# Mutating a minibinder against a Diabrotica SCP domain

A helical tyrosine, its ring met by phenylalanine, histidine and valine side chains of the starting binder, marked this site on an SCP domain-containing protein from Diabrotica. Nearby, the 88-residue minibinder paired a strand with one of the target's.

Target sequence: MNTSAKFLLLFLILHTVKTDDYCSFKCKKGIHTVCARKDVNCGPGPKCKNFKVMQLDDEDRQLVLDVHNKLRNRVATGQETIGPQPSATNMQAMSYNKELEYIAQCHTNECVYHHDTCRSTSQWSWVGQSIMLQQYKGMKIDTKRMINSTIYGWYSEVAKYDPSWVSKFDTHGRTVGHYTQIVWATTNHVGCSITFYDDDGWDTYYMACNYGPGGNIGQTPLYEQGAPASNCGALQGNAKYPGLCGPDSL

Starting binder: KKKAPIRLKRSYDEDDDGNGYSGFVVDEDMDDEDIQEGVEMIRENLPKNEDLEAFAKVFKEHLDVFDEENQELLKGMFEVIEKYLEQQ

All structures and binding outcomes were computational estimates, and none was measured. Mutations were made only in the binder, and each mutant was compared with its parent sequence, the best design up to that point.

## 1. H62M and F66N

H62, on the binder's second helix, lay against that tyrosine, target Y152, and against R74. F66, in the following loop, covered target N148 and S149. Predicted affinity fell sharply relative to the parent sequence. The mutant could not be placed reliably, perhaps because removing both rings left the target's helices poorly covered.

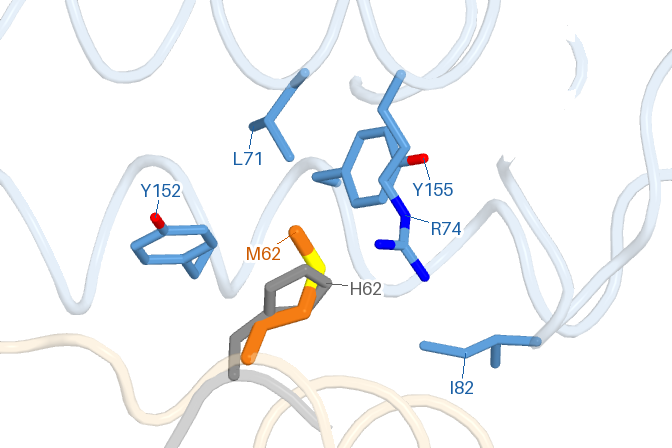
H62M beside target R74 and Y152, with the old side chain gray, the new one orange and target residues blue. The close-ups each come from a single predicted structure, whose polar contacts are dashed; the text counts only contacts that most of the models share.

## 2. R10P and L73I

Loop residue R10 touched target M132, W154 and H178 and formed a salt bridge with E157, while L73, on the third helix, met target M139. In the prediction, the mutant performed much like the parent sequence, which was retained. P10 kept only M132, and I73 still reached M139. The arginine's polar contacts may have been offset by repulsion from target K160.

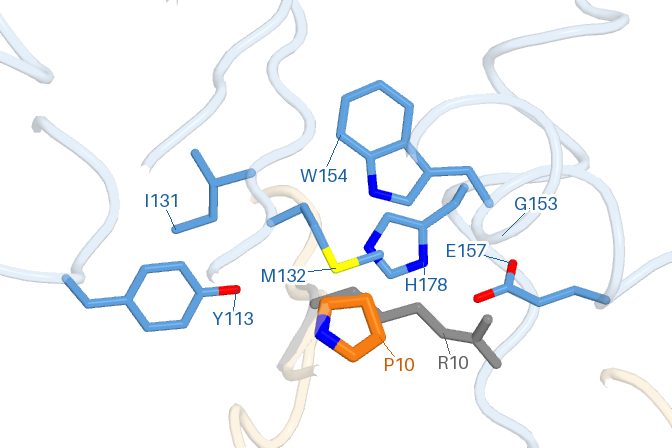
R10P near target M132, W154, E157 and H178.

## 3. A4Y and Y12N

A4, on the first strand, touched target M139, and the backbone of loop residue Y12 hydrogen-bonded to target H115 and H178. The mutations strengthened the predicted association and were carried forward. Y4 covered G138 as well as M139, N12 preserved the backbone bonds, and binder E14 gained target F169 and N216. Broader coverage plausibly helped, although neither mutation was tested alone.

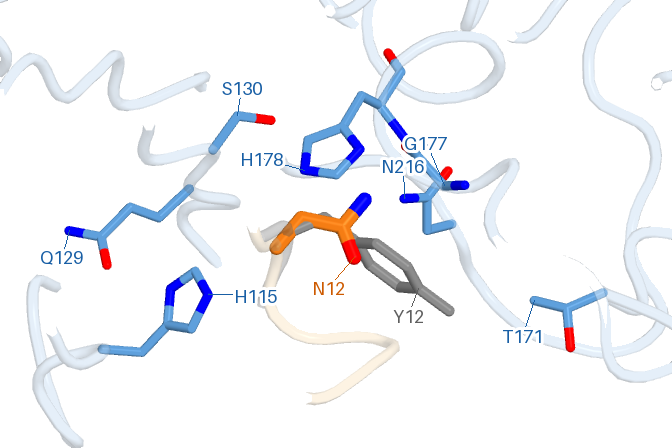
Y12N among target H115, G177, H178 and N216.

## 4. R7L and F66R

R7 paired its backbone with target Q135 and lay across W202, while F66 rested on target N148 and S149. Computed affinity dropped far below that of the parent sequence, and no dependable binding mode emerged. An arginine at 66 might have been repelled by nearby target R145, but this mutant could not separate the two changes.

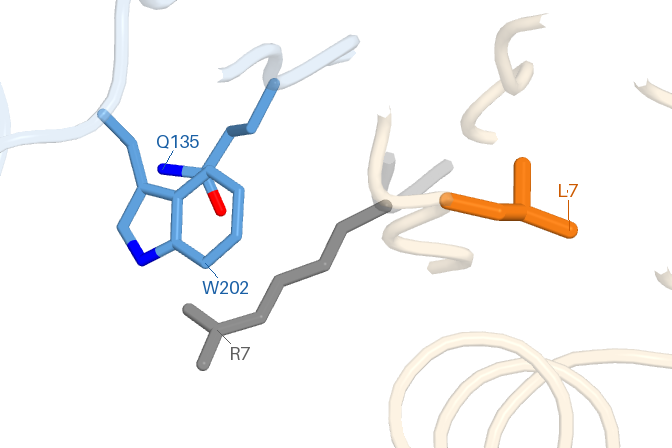
R7L beside target Q135 and W202.

## 5. D13A and F66L

Loop residue D13 formed a salt bridge with target R119 and hydrogen bonds with H115 and Q129, and F66 covered target N148 and S149. The mutant was predicted to underperform the parent sequence by a wide margin. Its placement was uncertain. Alanine could not make the aspartate's side-chain bonds, and leucine lacked a flat ring, so either loss could have mattered.

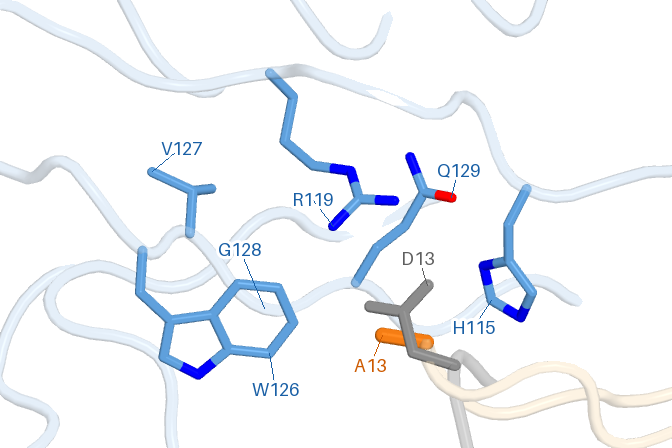
D13A near target H115, R119, W126 and Q129.

## 6. N12E and H62E

N12 sat against target G177 and H178, and H62 against target R74 and Y152. These mutations greatly weakened the modelled association. E62 formed salt bridges with target K70 and R74, but E12 approached the like charge of target E157, and binder D13 lost its bridge to R119. The new ion pairs apparently could not offset the disturbed loop, the lost ring, or both.

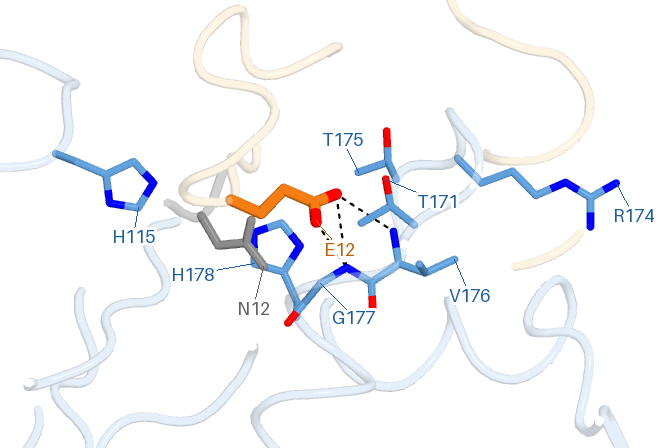
N12E beside target H115, T175, G177 and H178.

## 7. K48R and A54Q

Loop residue K48 only grazed target G173, whereas A54, on the second helix, lay against target K160. Predicted affinity fell steeply, and the model found no convincing arrangement. Glutamine may have been too bulky for the space alanine occupied, although no contacts were available to confirm this.

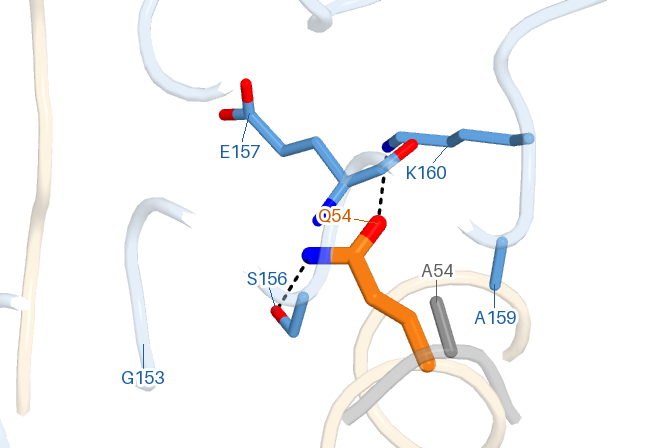
A54Q near target S156, E157 and K160.

## 8. S11V and F66M

Loop residue S11 hydrogen-bonded to target H115 and, through its backbone, to Y113, I131 and H178. F66 lay over target N148 and S149. The mutant was computed to do far worse than the parent sequence and had no well-defined position. Valine removed a hydroxyl from a polar network, while methionine replaced a rigid ring with a flexible chain; either might have been costly.

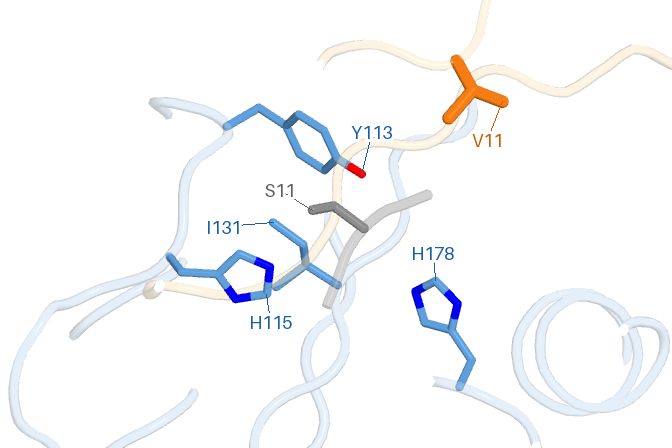
S11V, laid onto the parent's pose, among target Y113, H115, I131 and H178.

## 9. P5N, V58I and F66H

Strand residue P5 touched target K137 and W202, helical V58 met target I82 and S156, and F66 covered target N148 and S149. The predicted association became much weaker, and the complex could not be modelled with confidence. Every replacement of F66 had now accompanied such a collapse, suggesting a need for phenylalanine, though other mutations were always present.

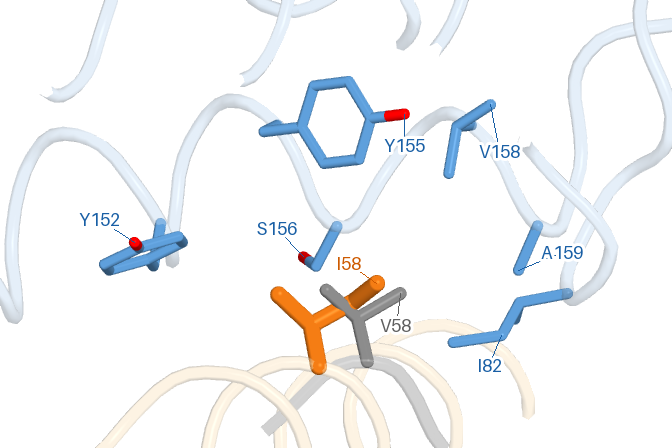
V58I near target I82, Y152 and S156.

## 10. H62F and N70E

H62 contacted target R74 and Y152, and N70, on the third helix, touched target R145. Predicted affinity rose, and this mutant became the parent sequence. F62 kept both partners and added L71 and Y155, while binder F66 gained Y152. A nonpolar ring probably suited this largely hydrophobic patch, but E70, which placed a complementary charge beside R145, may have shared the credit.

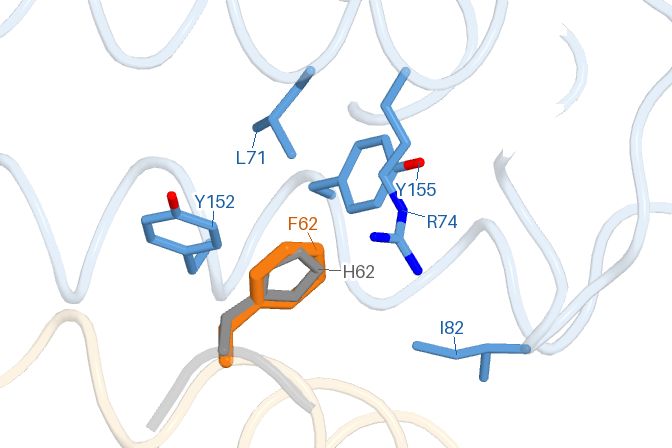
H62F among target L71, R74, Y152 and Y155.

## 11. I6S, D17H and V58N

Strand residue I6 rested on target Y136, loop residue D17 on target T175, and V58 on target I82 and S156. The mutant fell far short of the parent sequence in the prediction, with no trustworthy orientation. Making two hydrophobic contact residues polar was a plausible cause, although D17H could not be excluded.

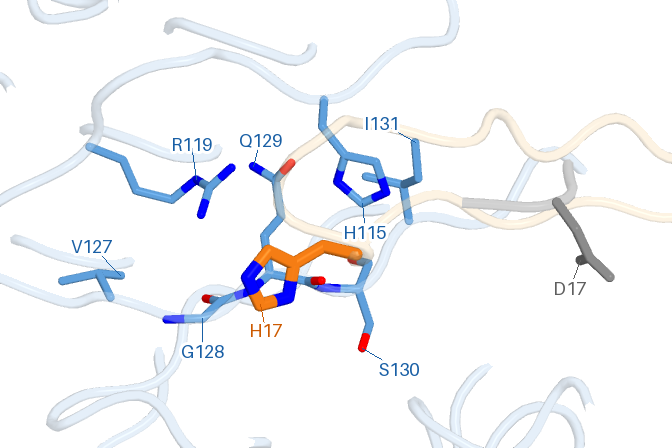
D17H, laid onto the parent's pose, with target H115, R119 and Q129.

## 12. R7L, D27A and L73I

R7 hydrogen-bonded to target Q135 and lay across W202, loop residue D27 had no lasting target contact, and L73 touched target M139. Together the mutations strengthened the computed association, and all were kept. L7 preserved the strand pairing and W202 contact, I73 stayed on M139, and A27 still made no steady contact. Binder V65 gained target N148, but the contacts did not clearly explain the improvement. Tolerance of L7 here pointed to F66R as the likelier problem in mutant 4.

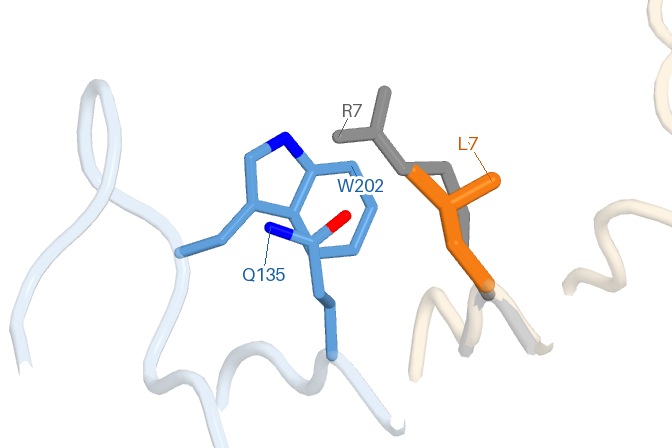
R7L against target Q135 and W202.

## 13. Y21K, V58Y and I73T

Loop residue Y21 touched target M132 and hydrogen-bonded to G153 and S156. V58 met target I82 and S156, and I73 met target M139. Modelled affinity dropped far below the parent's. K21 lost its hold and T73 only brushed M139, while Y58 spread across target E80, Y155, V158 and A159. Those additions evidently did not compensate, and the larger ring may itself have fitted poorly.

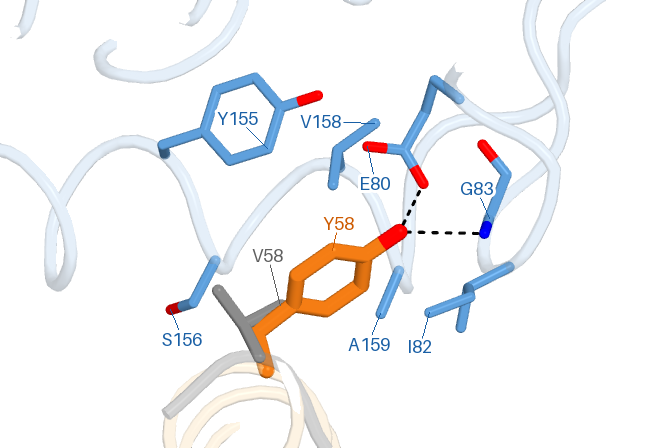
V58Y among target E80, I82, Y155 and A159.

## 14. Y4I, E50I and E70M

Y4 covered target G138 and M139, while helical E50 and E70 formed salt bridges with target R174 and R145, respectively. The mutant was predicted to underperform the parent sequence. I4 kept only M139, I50 disengaged, and M70 touched M139 and R145 without a charge to offer. Losing both salt bridges was a likely cost, inseparable from losing the tyrosine.

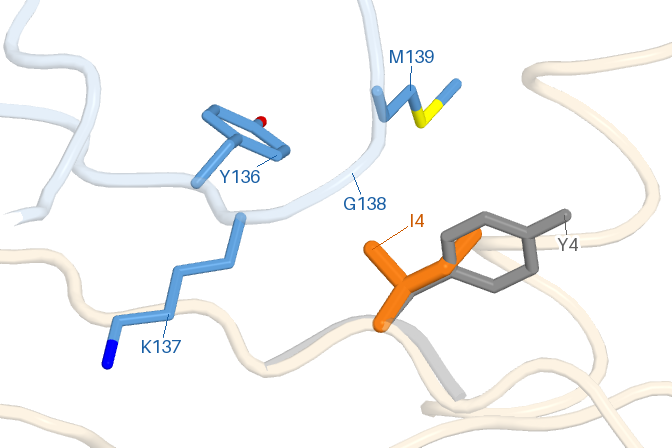
Y4I beside target G138 and M139.

## 15. E14F, D15S and F55R

In the loop, E14 touched target F169 and N216, and D15 hydrogen-bonded to the backbone of target G177. Helical F55 only skimmed target S156. The mutations weakened the predicted association. F14 kept the same partners, whereas S15 and R55 made only glancing contacts. The lost hydrogen bond may have mattered, and arginine may have unsettled the binder's own packing.

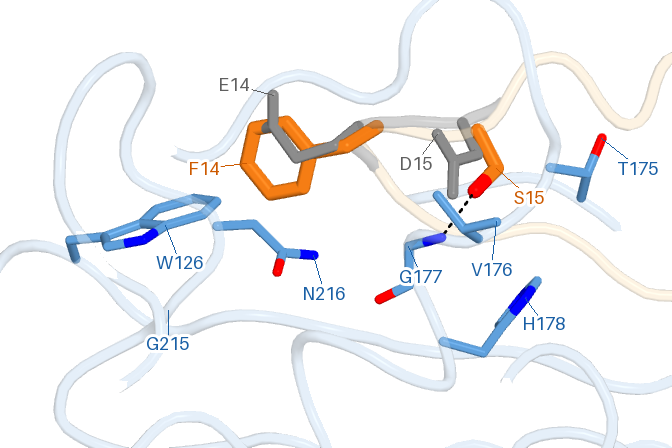
D15S and E14F near target T175, G177 and N216.

## 16. R10P, N12Y and S22M

R10 formed a salt bridge with target E157 but lay near K160. N12 hydrogen-bonded to target H115, S130, H178 and N216, among others, and S22, on the second strand, had no stable target contact. Predicted affinity rose, and the mutations were kept. P10 met M132, with its backbone bonded to H178, and the restored Y12 lay against target Y113. M22 still made no steady contact. Since R10P had been part of a neutral pair in mutant 2, and position 12 had improved in both directions, the gain probably depended on context, perhaps a rearranged loop.

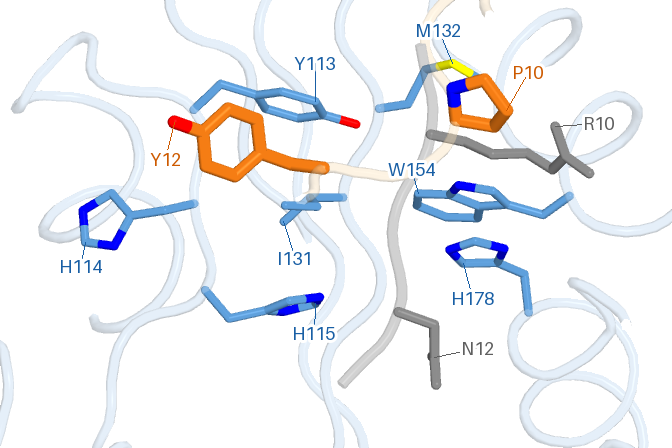
R10P and N12Y near target Y113, M132 and H178.

## The resulting design

Mutant 16 was the best overall, with a confidently modelled interface and far better predicted binding than the start. It carried A4Y, R7L, R10P, S22M, D27A, H62F, N70E and L73I.

Final binder: KKKYPILLKPSYDEDDDGNGYMGFVVAEDMDDEDIQEGVEMIRENLPKNEDLEAFAKVFKEFLDVFDEEEQEILKGMFEVIEKYLEQQ

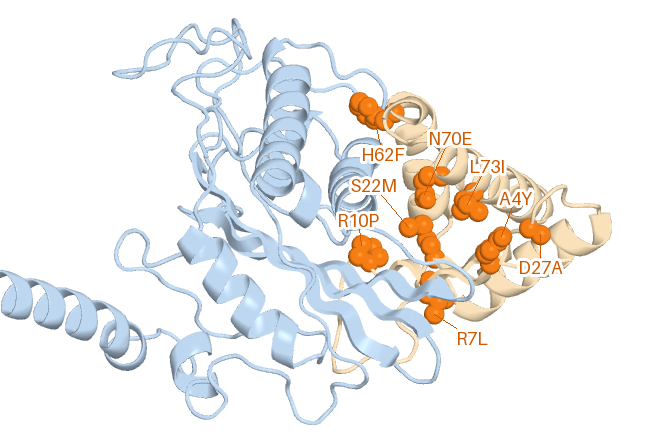
The final complex, with the target pale blue, the binder pale orange and side chains differing from the start shown as orange spheres.

## What the target favored

Because mutations came in groups, these preferences were inferences. The predictions favored a binder strand, positions 4 to 9, paired with target L133, Q135 and K137. Tyrosine at 4 covered G138 and M139, and nonpolar residues at 5 to 7 met Y136 and W202. The following loop accepted proline at 10 and either tyrosine or asparagine at 12.

On the target's helices, the predictions favored phenylalanines at binder positions 59, 62 and 66, covering the surface around S149, Y152 and Y155. Compact side chains suited 54 and 58, and leucine or isoleucine at 73 met M139. Acidic binder residues answered the basic rim: E50 and D51 faced target R174 and K160, E61 faced R74, and finally D67 and E69 faced R145.

The changes to avoid, judging by the predictions, were replacing F66, enlarging positions 54 or 58, making hydrophobic contact residues polar, removing the rim's salt bridges, and putting an acid at 12, near target E157.